# Editing an antibody Fv against a plant ADP-ribosyl cyclase

The target is a rosid ADP-ribosyl cyclase/cyclic ADP-ribose hydrolase, possibly a single domain of it: MASSSSLKASSSTSNCDGNNYHVFLSFRGEDTRRTFTSHLYANLVARGIHTFRDDEELEKGGDIASNLSRAIEESKIFIIIFSEHYADSKWCLNELVKIIDCMTEKKSVVLPVFYHVEPTDVRNQGGSFEDAFLEHAKDADQEKKKTIETWKNALKTAANLSGYHLQNQ

The starting Fv is: VH: EVKLVESGGGLVAPGGSLKLSCAASGFSINVVLMSWVRQTPEKRLEWVAYIKAASGKIYYPDTVKGRFTISRDNAKNTLYLQMSSLKSEDTAIYYCIRTFGGDTYWGQGTTLTVSS VL: DVLMTQTPLSLPVSLGDQASISCRSSQTISDSGGNTYFEWYLQKPGQSPKLLIYRVSNRASGVPDRFSGSGSGTDFTLKISRVEAEDLGVYYCFQNFNRRWTFGGGTKLEIK

Computed backbone of the complex, before any changes:
């Protein structure tokens, strides 16, 4: 009889709305970790904004898959920092897919930042994004081809949102 | 201009099958959340299925799970609802809906009648 | 599943009147961050439903400011400050918390 009350307690939380993070940063560490993303993170934290910084390079050193999924589900605002090598990373692309689902399902806020990349190159997979997808497509089987289309569609969706275009320092 | 046009409704005997279509224009169906909601003869609105924008994950209520299948054909920009093992309580107007960020648009609906 | 209970079922009015429609959810539809996943729809005669209000109080694009939504906890209200002929129809509340989306039974706004 005691187990039925514990089952009731587990069902109340939305998978796109977290209680621990306000802002989630998605970025390619190779491009921006030590520059733009570090400064943005420091400024958000200094203002008391609870911020998750998803750094692929640091996360590869440990198993944090459950922490990442929870952080995405708990965040209210997603800032996606598109940069030259963003689409090289399967980690970044898979994360983007989860973020777009949260936006469309739970009306989460998504703010794209186009850091020295053109929004049209993100939208249409031009420039460095074209190069990334040529590489992803090498020897792709049918399942990988479906994944590639999913990634491309997520980029197009994100690039059509209102955001910030940063060209020169 | 966003436009959704449902089709494929009709009269079907209990236990029968039918496939609804929803032709979309003015946007790409694979970059938004797409869903089916039905309106019964008593004017009640009931959610029937949805498919997530990016991942394509699919969800159903228990009342239709195992009997209905939502799918999309991105090349044709068309959403489908395949229905089987139809019951009289499935009689309704079926609406195709797109949702993006808080913008929601409903089609005009197509009518399914399940009657012997 | 979250039961959404609307009152009244029918609301007769004269043009120019204020109107108030209530909806109650059987359980919370708010997350721990305070976001409440509650919407109002209007279905005019012969038309499909259209979104009026999202997230309790935000008017959808093109919705006149005579429509206002409010609520907290499990109790929600739609108010129309001056009813016009184009406002007649059936109003539905809706929740999309927890993946199991449910609608209220509807409130018909009609002329006395």
């Amino acid at each position: 009889m005691a187990s039925s009350s514990s089952l009731k307690a587990s069902s109340s939380t939305s998978n796109c709305d977290g209680n621990n993070y306000h802002v989630f940063l998605s970025f390619r560490g190779e491009d921006t970790r030590r520059t733009f993303t570090s400064h943005l993170y420091a400024n958000l934290v200094a203002r008391g904004i609870h911020t998750f910084r998803d750094d692929e390079e640091l996360e590869k050193g440990g198993d944090i898959a459950s922490n990442l999924s929870r952080a995405i589900e708990e965040s209210k605002i997603f800032i996606i920092i598109f940069s030259e090598h963003y689409a090289d990373s399967k980690w970044c692309l898979n994360e983007l897919v989860k973020i777009i689902d949260c936006m469309t399902e739970k009306k989460s806020v998504v703010l794209p930042v186009f850091y020295h990349v053109e929004p049209t190159d993100v939208r249409n997979q031009g420039g460095s994004f074209e190069d990334a997808f040529l590489e992803h497509a090498k020897d792709a089987d049918q399942e990988k081809k479906k994944t590639i289309e999913t990634w491309k569609n997520a980029l197009k969706t994100a690039a059509n949102l209102s955001g910030y275009h940063l060209q020169n320092q | 201009e966003v436009k959704l046009v449902e089709s494929g409704g009709g009269l079907v005997a209990p236990g029968g099958s039918l496939k609804l279509s929803c032709a979309a224009s003015g946007f790409s169906i694979n970059v938004v959340l797409m869903s089916w909601v039905r309106q019964t003869p008593e004017k009640r609105l009931e959610w029937v299925a949805y498919i997530k924008a990016a991942s394509g994950k699919i969800y159903y209520p228990d009342t239709v799970k195992g009997r209905f299948t939502i799918s999309r054909d991105n090349a044709k920009n068309t959403l489908y609802l395949q229905m089987s093992s139809l019951k009289s309580e499935d009689t309704a107007i079926y609406y195709c809906i797109r949702t993006f960020g808080g913008d929601t648009y409903w089609g005009q609906g197509t009518t399914l009648t399940v009657s012997s | 599943d979250v039961l959404m209970t609307q009152t009244p079922l029918s609301l007769p009015v004269s043009l120019g009147d204020q109107a108030s429609i209530s909806c109650r959810s059987s359980q919370t539809i708010s997350d721990s961050g305070g976001n409440t996943y509650f919407e109002w729809y209007l279905q005019k005669p012969g038309q499909s439903p259209k979104l009026l209000i999202y997230r309790v109080s935000n008017r959808a694009s093109g919705v006149p400011d005579r429509f206002s939504g409010s609520g907290s906890g499990t109790d929600f209200t739609l108010k129309i400050s001056r009813v016009e002929a184009e406002d007649l129809g059936v109003y539905y509340c809706f929740q999309n918390f927890n993946r199991r989306w449910t609608f209220g039974g509807g409130t018909k706004l009609e002329i006395k």

The site is mostly helical. It combines hydrophobic residues (Val97, Ile100, Met103, Leu161) with acidic ones (Glu73, Glu74, Asp101, Glu105) and the neighbouring Lys106 and Lys107. Antibody residues are marked VH or VL and numbered sequentially along each chain; unmarked residues are the target's.

All structures and binding effects here are computed, not measured. Each round edits the parent, the best design so far, and is compared with it.

Round 1. With glutamine in place of VH Ser55 and tryptophan in place of VL Tyr37, predicted binding is reduced. In CDR-H2, serine hydrogen-bonds to Asp101 through both side chain and backbone. Glutamine keeps the backbone bond but otherwise only packs against Val97 and Asp101. Tryptophan extends the CDR-L1 contact from Lys106 to Lys107, and the pose shifts. The added packing may not repay the lost hydrogen bond.

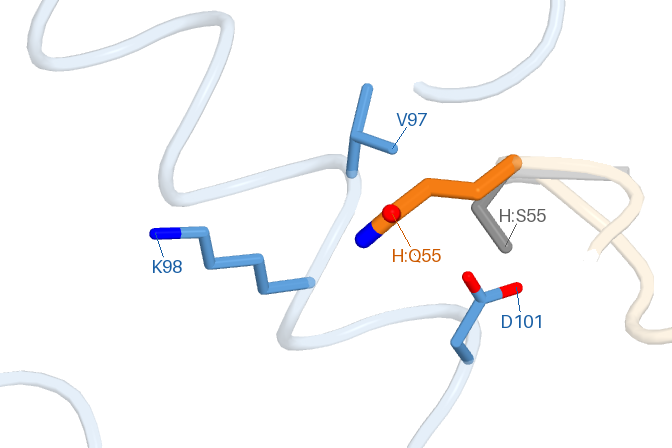
Glutamine (orange) in place of VH Ser55 (gray), with target Val97, Lys98 and Asp101 in blue. The close-ups each come from a single predicted structure, whose polar contacts are dashed; only those that persist from model to model count as bonds in the text.

Round 2. Proline in place of VH Ser55, glycine in place of VL Tyr37 and glutamate in place of VL Asn96 bring a large predicted loss. No reliable pose emerges, so only the old contacts offer clues. Proline has neither a hydroxyl nor a backbone NH to offer Asp101, and glycine removes the ring lying against Lys106. The glutamate alters a CDR-L3 residue whose backbone bonds to that lysine.

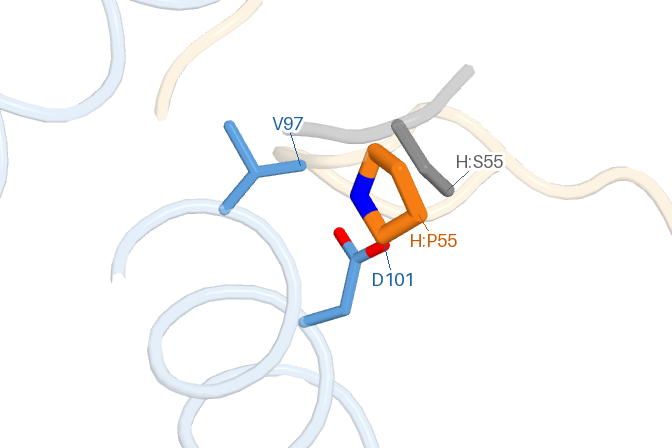
Proline in place of VH Ser55, overlaid on the parent's pose beside Val97 and Asp101.

Round 3. Given proline in place of VH Ala53 and threonine in place of VL Arg55, the modelled interface deteriorates sharply. Proline still touches Thr104, but threonine lacks arginine's hydrogen bond from CDR-L2 to the Lys106 backbone. VH Leu33 loses Glu105 and VH Phe100 loses Thr104, which new CDR-L1 contacts with Glu73 apparently cannot offset.

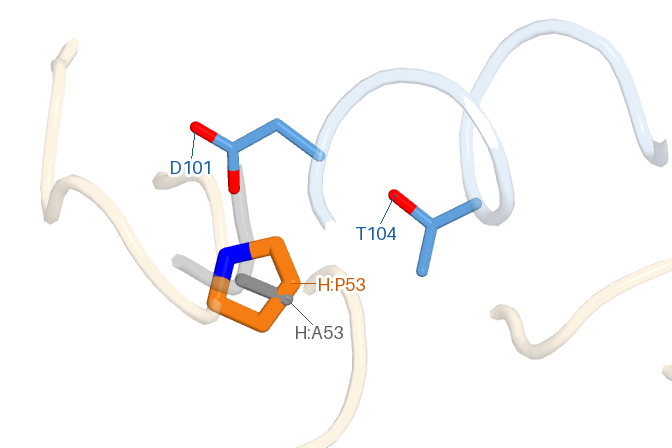
Proline in place of VH Ala53, near Asp101 and Thr104.

Round 4. The variant with threonine in place of VH Leu33 and histidine in place of VH Ser55 underperforms badly in silico. Its placement is uncertain. Threonine may be too short to cover Glu105 as leucine does, and a histidine ring may not reproduce serine's bond to Asp101.

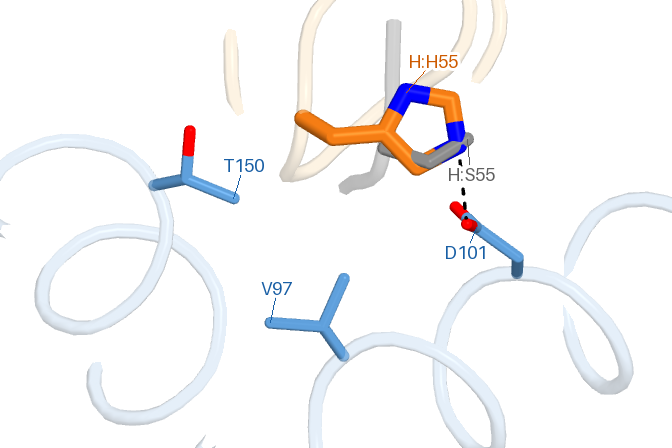
Histidine in place of VH Ser55, with Val97, Asp101 and Thr150.

Round 5. With histidine in place of VH Asn30, arginine in place of VH Ala53 and tyrosine in place of VL Asn35, predicted affinity is far lower. The model settles on no dependable pose. In the parent, the asparagines only graze Asn153 and Lys76, respectively, while alanine rests on Thr104. Crowding by the long arginine is one plausible cause.

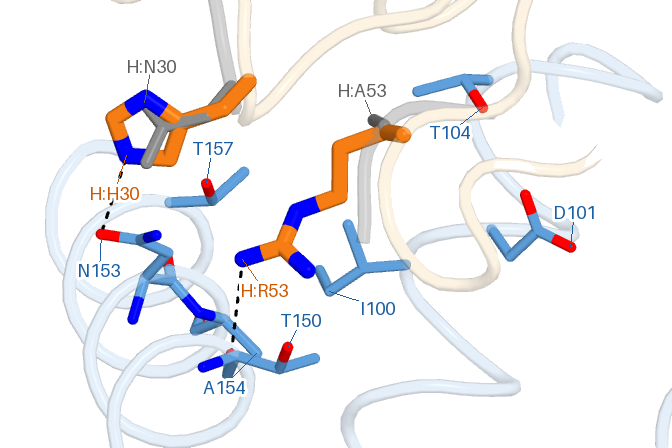
Arginine in place of VH Ala53 and histidine in place of VH Asn30, near Thr104, Asn153 and Thr157.

Round 6. Valine in place of VH Ala54 and tyrosine in place of VH Ser55 greatly reduce predicted binding. There is no trustworthy pose to inspect. Valine seems chemically suited to alanine's neighbours, Val97 and Ile100, so suspicion falls on the bulky tyrosine beside Asp101, though neither edit is tested alone.

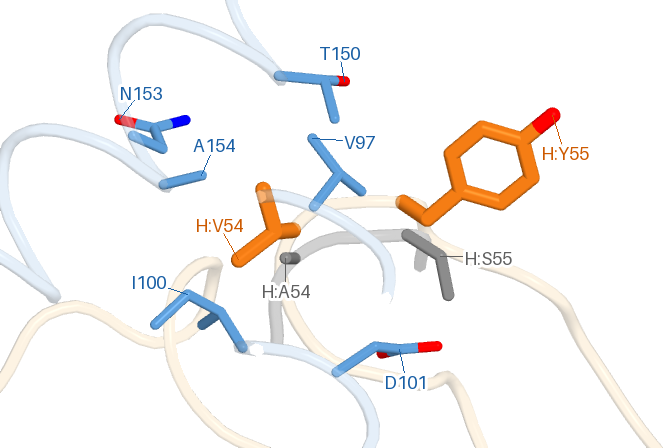
Valine in place of VH Ala54 and tyrosine in place of VH Ser55, with Val97, Ile100 and Asp101.

Round 7. Tryptophan in place of VH Ala53 and tyrosine in place of VH Phe100 produce a steep predicted loss. The binding geometry is again unresolved. In the parent, this CDR-H3 phenylalanine packs against Met103, Thr104, Thr157 and Leu161. A hydroxyl may be costly to bury there, and tryptophan may overfill alanine's space.

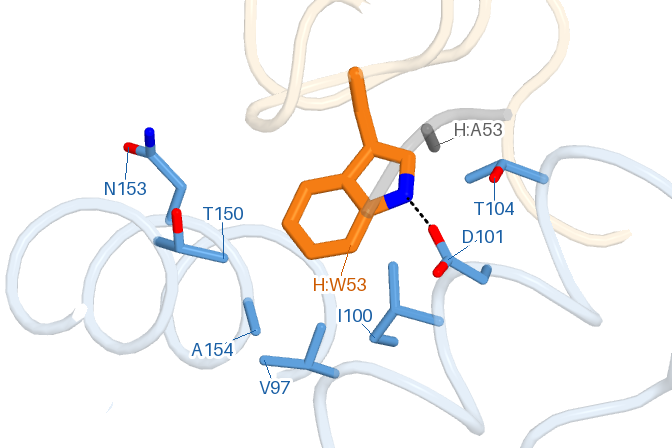
Tryptophan in place of VH Ala53, near Ile100, Asp101 and Thr104.

Round 8. With threonine in place of VH Ser28 and glutamate in place of VH Asp103, the modelled interface improves. Neither old residue makes a lasting target contact, nor does the threonine. Glutamate, one methylene longer than aspartate, reaches Lys107 and forms a salt bridge. VH Gly102 gains backbone hydrogen bonds with Thr104 and Lys106, while VL Arg55 loses its bond. The extra reach is a likely contributor, and both edits enter the parent.

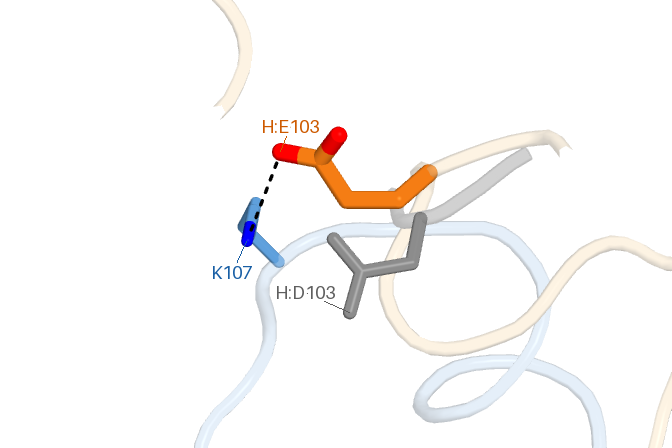
Glutamate in place of VH Asp103 beside Lys107, with the parent overlaid on the new pose.

Round 9. Predicted affinity with methionine in place of VH Phe100, glutamate in place of VL Asp31 and leucine in place of VL Gly33 is much lower. Methionine keeps phenylalanine's contact with Met103 but loses Thr104. The pose shifts, and VH Gly101 and VH Gly102 lose their backbone bonds to the target, suggesting that the ring helps seat CDR-H3. Leucine adds packing on Asn20, Tyr21 and Glu74, while glutamate stays as peripheral as aspartate.

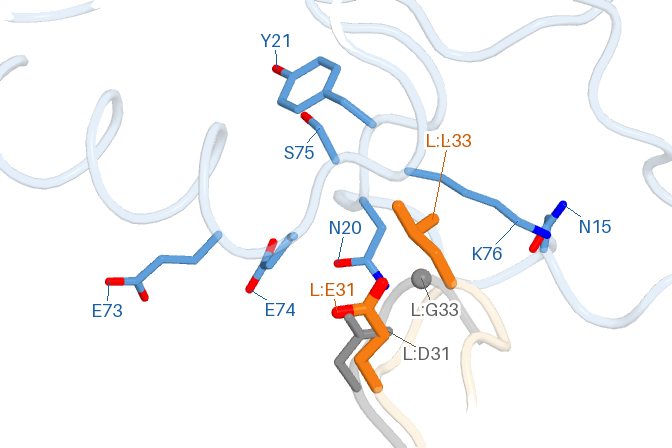
Leucine in place of VL Gly33 and glutamate in place of VL Asp31 near Asn20, Tyr21, Glu73 and Glu74, with the parent overlaid on the new pose.

Round 10. Isoleucine in place of VH Ala54, alanine in place of VH Gly102 and asparagine in place of VL Gly33 yield a predicted gain. Isoleucine keeps alanine's contacts and also reaches Thr150, Asn153 and Ala154, as though filling spare hydrophobic space. Asparagine hydrogen-bonds to the Glu74 backbone, which glycine only skims. The pose shifts, and VH Tyr50 gains a bond to Glu105. Such gains seem to outweigh the losses, which include backbone bonds at VH 101 and VH 102 and the VH Glu103 salt bridge. All three edits are carried forward.

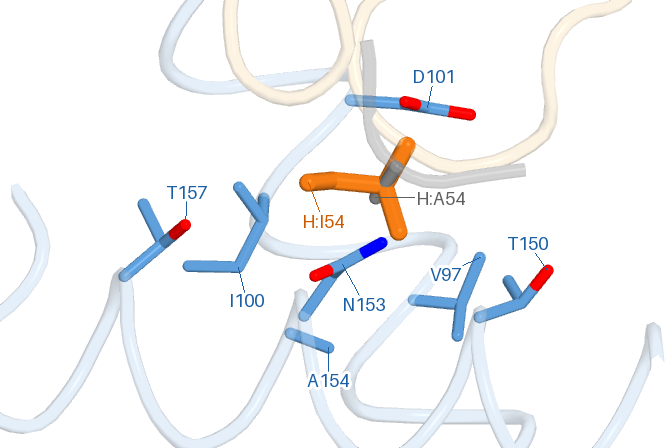
Isoleucine in place of VH Ala54, among Val97, Ile100, Thr150, Asn153 and Ala154.

Round 11. With leucine in place of VH Thr99, histidine in place of VL Ser32 and tryptophan in place of VL Tyr37, the design falls far behind the parent in silico. Leucine remains marginal, histidine preserves and adds to serine's bonding with Glu74, and tryptophan still lies against Lys106. VH Ala53 loses a backbone bond to Asp101, but the contacts do not explain so large a drop.

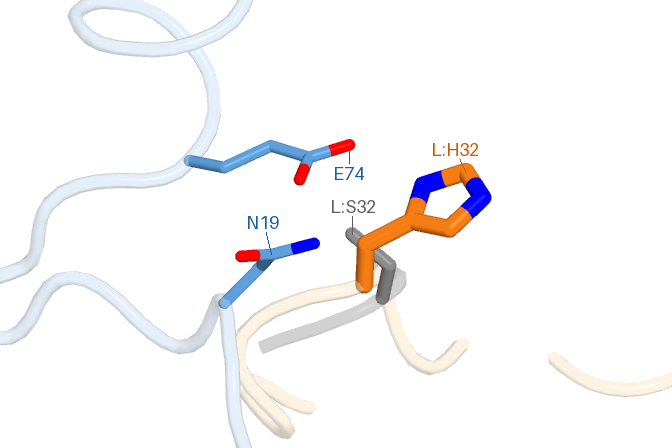
Histidine in place of VL Ser32, with Asn19 and Glu74.

Round 12. Arginine in place of VH Ile54 and glutamate in place of VH Ala102 leave predicted binding severely reduced. No convincing pose is found. Arginine would bring charge into the hydrophobic patch around Val97 and Ile100, a probable mismatch. Glutamate's effect near Lys107, which alanine only brushes, cannot be separated out.

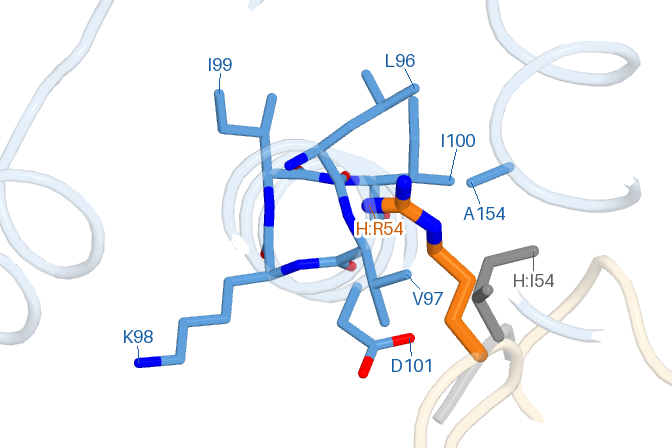
Arginine in place of VH Ile54, overlaid on the parent's pose near Val97, Ile100 and Ala154.

Round 13. With tryptophan in place of VH Lys52, leucine in place of VL Asn33 and leucine in place of VL Glu39, the modelled interface deteriorates greatly. Tryptophan packs on Asp101 and Glu105 but cannot keep lysine's salt bridge to the latter. VL Leu39 gives up the bridge to Lys107, and VL Leu33 trades the Glu74 bond for packing on Asn20, Tyr21, Ser75 and Lys76. VH Tyr50 also loses its bond to Glu105. Nonpolar contact appears a poor substitute for these polar pairings.

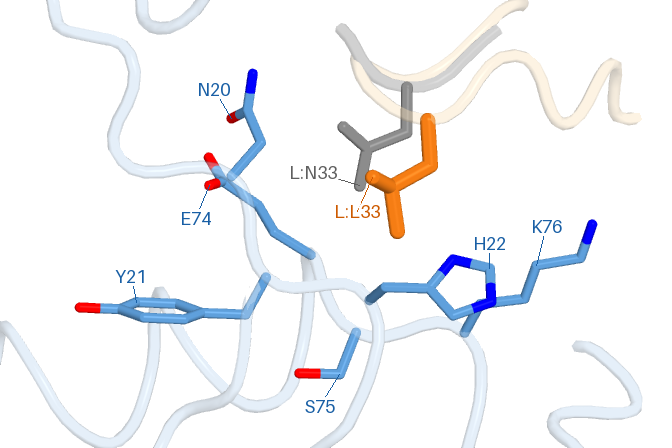
Leucine in place of VL Asn33 near Asn20, Tyr21, Glu74 and Lys76, with the parent overlaid on the new pose.

Round 14. The variant with valine in place of VH Thr104, leucine in place of VL Asn96 and lysine in place of VL Arg99 outperforms the parent in silico. Valine, like threonine, only brushes Lys107, and neither residue at VL 99 holds a target contact. Leucine gives up asparagine's hydrogen bonds with Glu105 and Lys106, and VH Ala53 and VL Phe97 lose backbone bonds. The contacts leave this gain unexplained. All three edits join the parent.

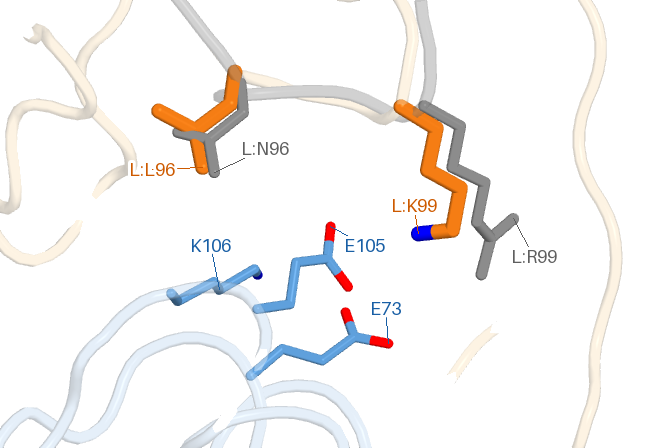
Leucine in place of VL Asn96 and lysine in place of VL Arg99, with Glu73, Glu105 and Lys106.

Round 15. Leucine in place of VH Phe100 and tryptophan in place of VH Ala102 cause a large predicted loss. Leucine only skims Met103 and Thr104 and no longer reaches Thr157 or Leu161. Tryptophan finds Val109, but this probably cannot replace the phenyl ring's broad contact.

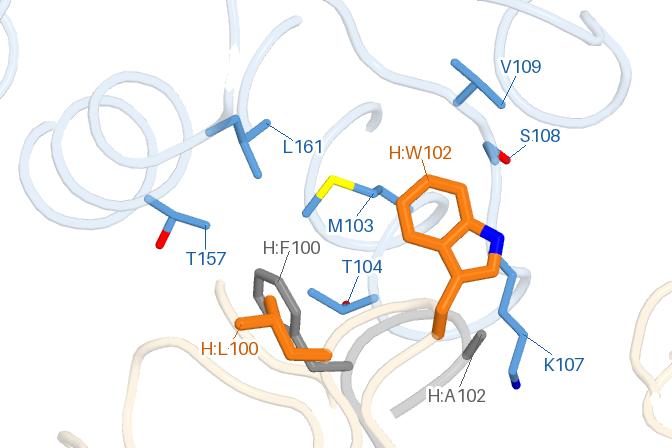
Leucine in place of VH Phe100 and tryptophan in place of VH Ala102, with Met103, Thr104, Val109, Thr157 and Leu161.

The best design comes from round 14 and far outperforms the starting Fv in silico, with a confidently modelled interface. It carries VH Thr28, Ile54, Ala102, Glu103 and Val104, and VL Asn33, Leu96 and Lys99.

Its sequence is: VH: EVKLVESGGGLVAPGGSLKLSCAASGFTINVVLMSWVRQTPEKRLEWVAYIKAISGKIYYPDTVKGRFTISRDNAKNTLYLQMSSLKSEDTAIYYCIRTFGAEVYWGQGTTLTVSS VL: DVLMTQTPLSLPVSLGDQASISCRSSQTISDSNGNTYFEWYLQKPGQSPKLLIYRVSNRASGVPDRFSGSGSGTDFTLKISRVEAEDLGVYYCFQLFNKRWTFGGGTKLEIK

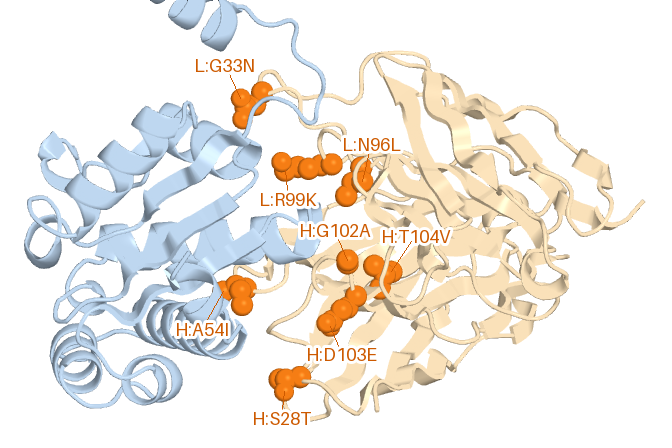
The final complex, with the target pale blue, the Fv pale orange and side chains that differ from the start as orange spheres.

Because edits always come in groups, this target's preferences at single positions are inferences. The predictions favor hydrophobic anchors: isoleucine at VH 54 against Val97 and Ile100, and phenylalanine at VH 100 against Met103, Thr157 and Leu161. Beside them, they favor small residues, with VH Ala53 on Thr104 and VH Ser55 bonded to Asp101.

The charged part of the site appears to want matched partners: VH Lys52 and VH Tyr50 for Glu105, VL Glu39 for Lys107, VL Arg55 for the Lys106 backbone, and polar CDR-L1 residues such as VL Asn33 for Glu74. VH Leu33 and VL Tyr37 add packing on Glu105 and Lys106. The predictions argue against bulk or proline at VH 53 and VH 55, charge at VH 54, replacing VH Phe100, and trading these polar pairings for nonpolar contact.